Client: The target is an SseB protein N-terminal domain-containing protein from Actinomycetes bacterium: MRGYVGVSVDELEALFVSTSISIPTLFAATSEFIATHSELGEEEHEFILSMLAAEESLELREAGQGYVLAVELPNSQIKEVGADSVSIDAPISLEWIACIFLVSPDGEELTWFAIDEVPSMLPSWRK

The starting design is a 64-residue minibinder: MKKRYRLIIKFVRLPEGVSDEEKKRLLEEAIEELKERYPNAEIPGYYITKDLIILLGFKEIEEN

How does it sit?

Consultant: Every structure and binding change here is computed rather than measured. The binder's first strand pairs with a target strand, its Leu7, Ile9 and Phe11 making backbone hydrogen bonds to target Trp112, Leu110 and Glu108. Hydrophobic side chains from its sheet cover Phe47 and Met51 on a target helix, while basic residues meet the surrounding target glutamates.

Client: True or false: the I9K, R37Y variant binds about as well as the start.

Consultant: False; predicted binding is far worse, with no reliable placement. Binder Ile9 lay against target Phe47 and Phe101, and the binder's helical Arg37 paired with target Glu109. Burying lysine is probably costly, though the salt bridge goes too.

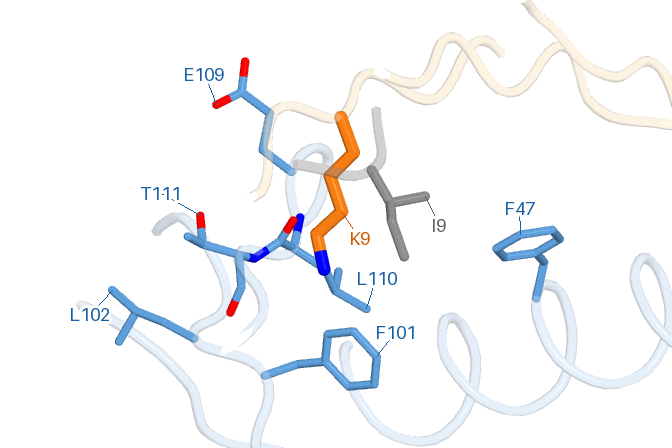
I9K overlaid on the earlier pose near target Phe47 and Phe101, with the old side chain gray, the new orange and target residues blue. Dashes in these pictures mark polar contacts in a single prediction; the description keeps to bonds found in a majority of the models.

Client: How would the binder fare with L7F, I8P and F11A?

Consultant: Likely far worse, without a dependable pose. All three sit in the pairing strand. Proline may distort it, and alanine removes the ring that touched target Phe47, Met51 and Leu110.

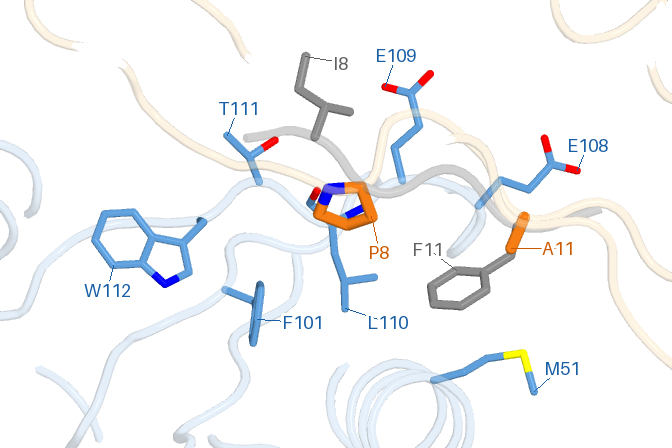
I8P and F11A overlaid on the earlier pose near target Met51, Glu109 and Leu110.

Client: Do R4D and I9K damage binding?

Consultant: They do; predicted binding suffers greatly, and no convincing pose emerges. Lysine again replaces a hydrophobic contact, while aspartate may repel target Glu117, formerly the partner of binder Arg4.

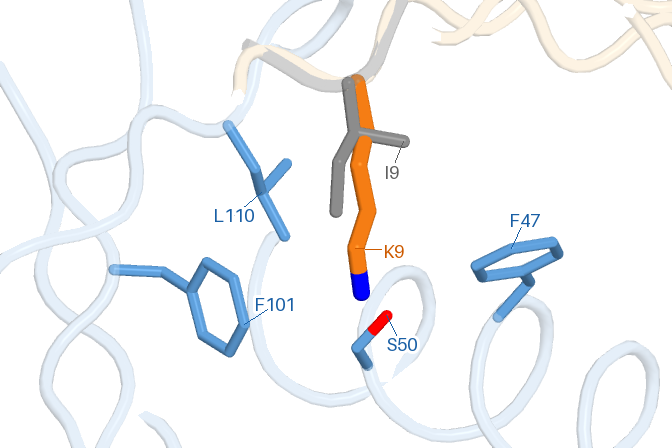
I9K beside target Phe47, Phe101 and Leu110.

Client: True or false: L7P, T49L and G57A leave binding about equal.

Consultant: False; predicted binding improves, making this the running best. Binder Pro7 keeps the backbone bond and contact with target Trp112, while Ala57 has no lasting target contact. On the binder's second strand, Leu49 reaches target Ile48 as well as Leu40. That could help, but no mutation is isolated here.

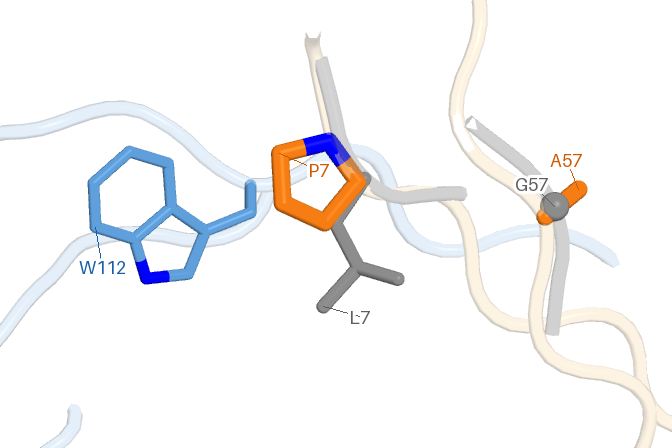
L7P and G57A, with target Trp112.

Client: What if the running best carried R6H and R13A?

Consultant: It would likely bind far worse. Binder His6 still touches target Thr111 and Phe113, but loses the bond to Trp112's backbone and trades the Glu117 salt bridge for a hydrogen bond. Binder Ala13 gives up target Met51 and Glu55.

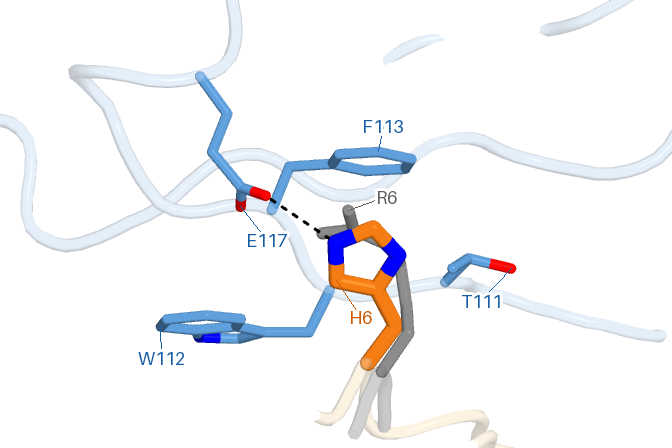
R6H among target Thr111, Trp112, Phe113 and Glu117.

Client: Assess whether Y5K and L56P hurt binding.

Consultant: They don't; predicted binding improves, and both carry forward. Binder position 5 makes no persistent target contact either way, and third-strand Pro56 touches target Phe47 as leucine did. Binder Ile8 and Tyr38 gain packing against target Thr111 and Glu109, while binder Lys10 loses some. The mutated residues' own contacts don't explain the gain.

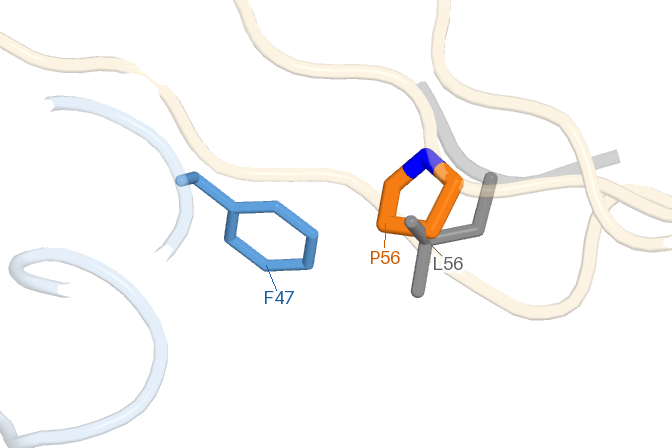
L56P beside target Phe47.

Client: True or false: the E42I, L52V variant roughly matches the running best.

Consultant: True, as predicted binding goes, so neither is kept. Binder loop position 42 stays off the target, and the smaller Val52 on the third strand still reaches target Met51.

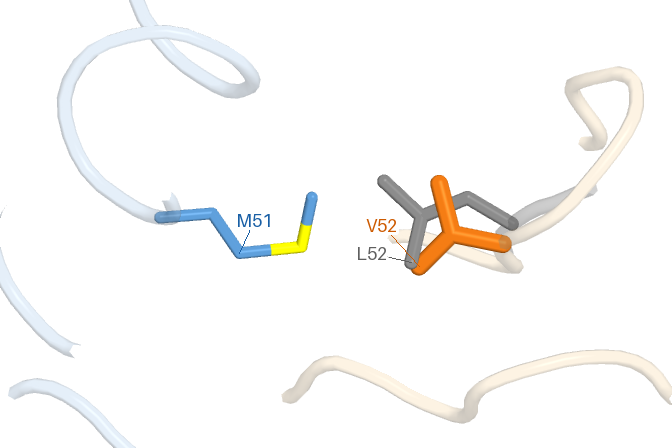
L52V beside target Met51.

Client: How would R6E with P7D compare?

Consultant: Likely far worse. Binder Glu6 retains only target Thr111, losing Trp112, Phe113 and Glu117, although binder Asp7 still holds target Trp112. Added negative charge probably suits this acidic surface poorly.

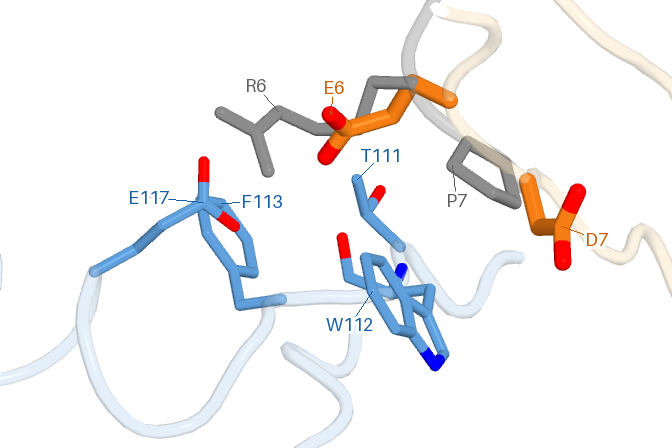
R6E and P7D near target Thr111, Trp112 and Glu117.

Client: Are P7F, I9Y and P56F damaging?

Consultant: Yes, modelled binding falls sharply. All three keep their contacts, and binder Tyr9 adds packing with target Leu110, but binder Ile8, Arg13 and Tyr38 each lose some. The larger rings may unsettle the fit.

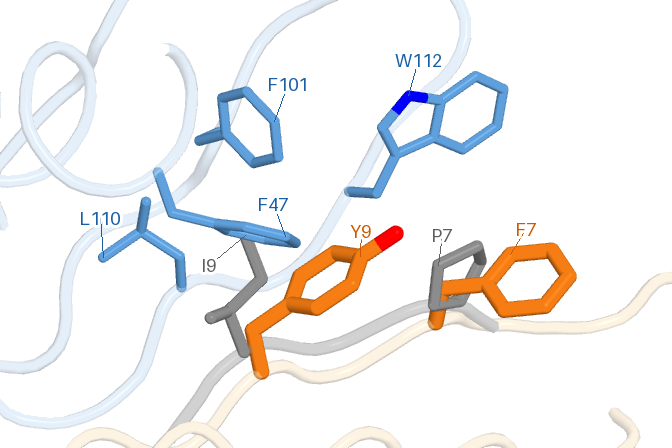
I9Y and P7F with target Phe47, Phe101, Leu110 and Trp112.

Client: True or false: L52I with I54V changes little.

Consultant: True; expected binding is about equal. These third-strand binder residues still meet target Met51 and Phe47 respectively, suggesting some latitude in aliphatic shape.

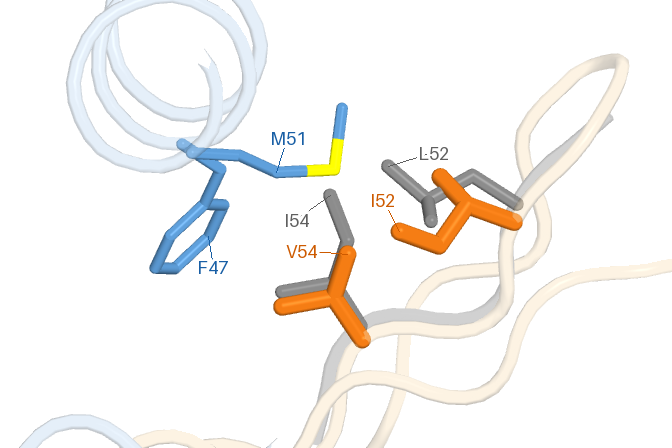
L52I and I54V beside target Met51 and Phe47.

Client: Were the binder to carry K10F, R13V and L52S, how would it fare?

Consultant: Likely worse than the running best. Binder Phe10 touches target Glu108 without the former salt bridge, and binder Val13 loses target Met51 and Glu55. Binder Ser52 still meets that methionine. Lost charge pairing is one plausible cause.

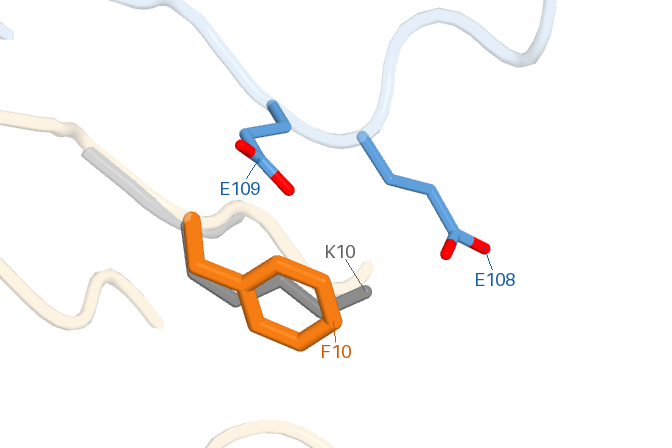
K10F near target Glu108 and Glu109.

Client: Do R4Y and P7W impair binding?

Consultant: They do; predicted binding weakens. Binder Tyr4 touches target Trp112 and hydrogen-bonds to Glu117, but cannot form arginine's salt bridge. Binder Trp7 keeps its backbone bond to target Trp112 yet no longer nestles against it, perhaps because of its bulk.

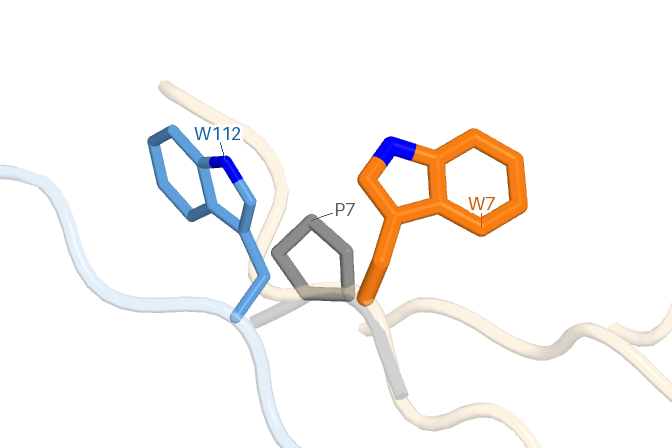
P7W beside target Trp112.

Client: True or false: the K10H, L52W variant binds like the running best.

Consultant: True, by prediction. Binder His10 exchanges the salt bridge to target Glu108 for a hydrogen bond to Glu109. Binder Trp52 still rests on target Met51, so that site apparently has room.

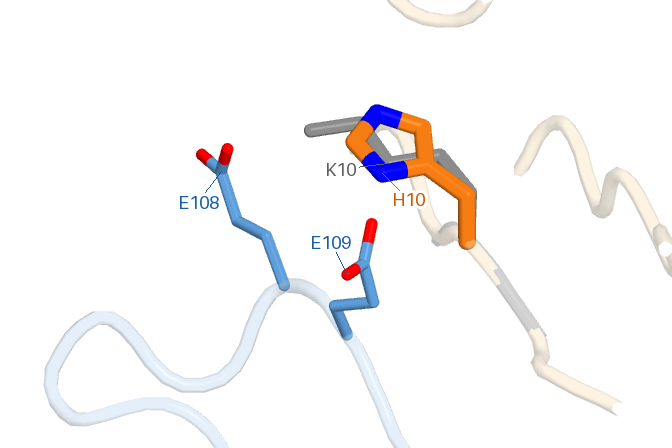
K10H near target Glu108 and Glu109.

Client: Where would K10R with E42I land?

Consultant: Likely on par. Binder Arg10 keeps the positive charge, touching target Glu108 and pairing with Glu109. Binder Ile42 again makes no regular contact.

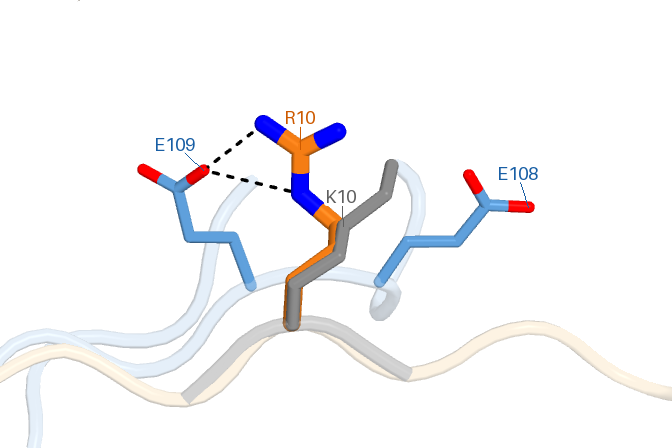
K10R near target Glu108 and Glu109.

Client: Assess whether K10R with I54V harms binding.

Consultant: It doesn't; computed binding is stable. Here binder Arg10 pairs with target Glu108, as lysine did, and binder Val54 preserves the contact with target Phe47.

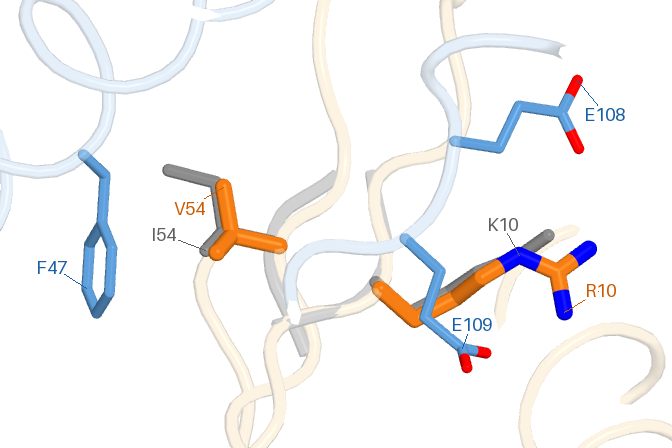
K10R and I54V with target Phe47, Glu108 and Glu109.

Client: True or false: R4N, R6L and F11V make little difference.

Consultant: False; predicted binding is far worse. Both salt bridges to target Glu117 disappear, and binder Leu6 touches only target Thr111. Binder Val11 keeps its backbone bond and target Met51, but loses Phe47 and Leu110. Charge and shape may both contribute.

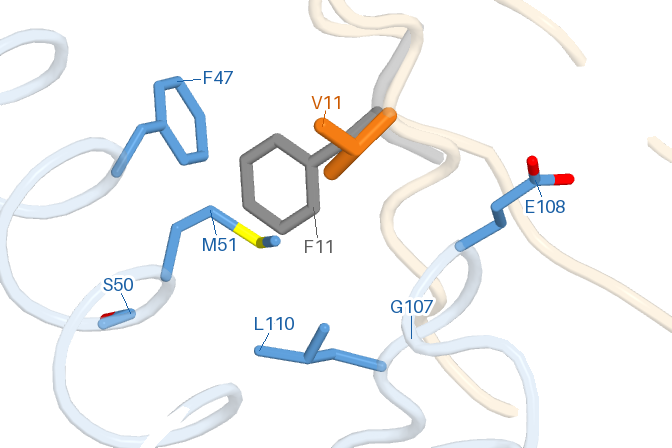
F11V among target Phe47, Met51, Glu108 and Leu110.

Client: How would K10R with R37I do?

Consultant: Likely level with the running best. Binder Ile37 gives up the salt bridge to target Glu109, but binder Arg10 forms one there, possibly compensating.

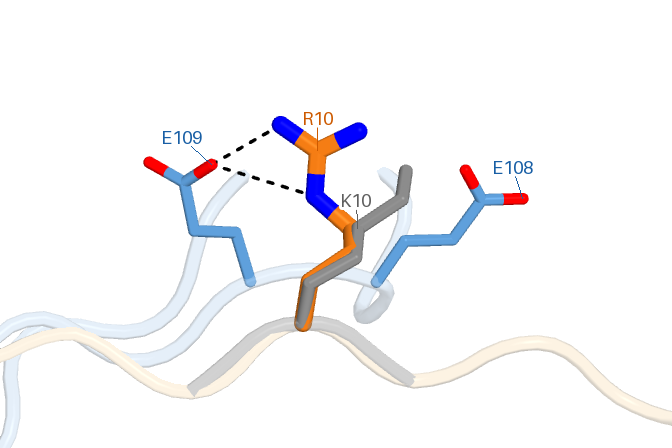
K10R beside target Glu108 and Glu109.

Client: Do R37K and L49T weaken binding?

Consultant: No, modelled binding holds. Binder Lys37 maintains the pairing with target Glu109. Restored binder Thr49 keeps target Leu40 but loses Ile48, suggesting that this contact alone doesn't account for the earlier gain.

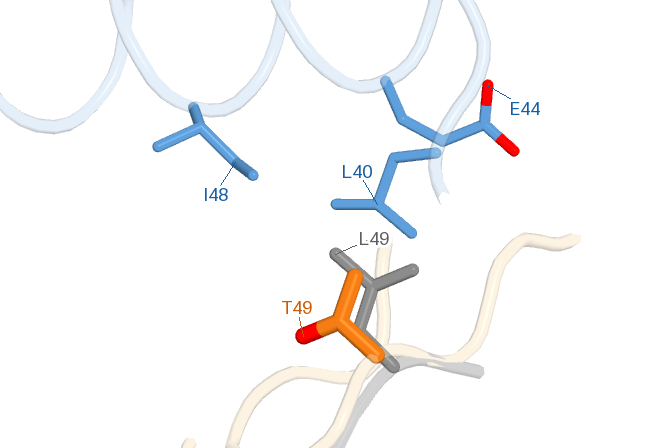
L49T near target Leu40, Glu44 and Ile48.

Client: True or false: the K10E, F11L variant equals the running best.

Consultant: False; it is predicted to bind far worse, in a different pose. Binder Glu10 loses target Glu108, plausibly through repulsion. Binder Leu11 leaves its backbone bond and the site around target Phe47, touching target His37 and Ile48 instead.

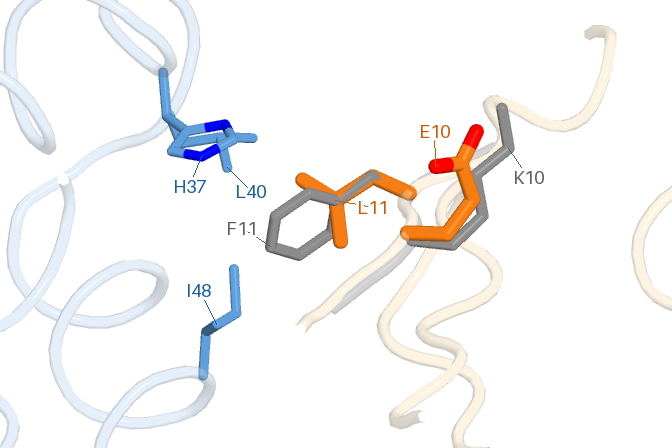
F11L and K10E, with the old binder overlaid on the new pose, near target His37, Leu40 and Ile48.

Client: Which design is best overall?

Consultant: The one carrying Y5K, L7P, T49L, L56P and G57A, predicted to bind far better than the start, with a confidently modelled interface: MKKRKRPIIKFVRLPEGVSDEEKKRLLEEAIEELKERYPNAEIPGYYILKDLIILPAFKEIEEN

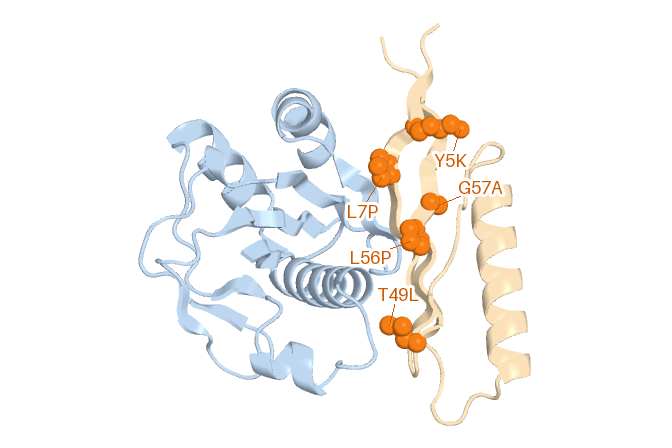
The final complex, with the target pale blue, the binder pale orange and mutated side chains as orange spheres.

Client: What does this target want from a binder?

Consultant: The predictions favor a strand paired through binder positions 7, 9 and 11, with hydrophobic Ile9 and aromatic Phe11 covering the patch around target Phe47. They favor arginines at binder positions 4, 6 and 13, facing target Glu117 and Glu55. Prolines at binder positions 7 and 56 accompany the gains, though mutations always come in groups, so individual credit is uncertain.

Binder position 10 accepts lysine, arginine or histidine, 52 takes hydrophobic side chains of varied size, 54 takes isoleucine or valine, and 37 and 49 allow some change. The predictions argue against acidic residues along the pairing strand, lysine at 9, proline at 8, large aromatics at 7 and smaller side chains at 11.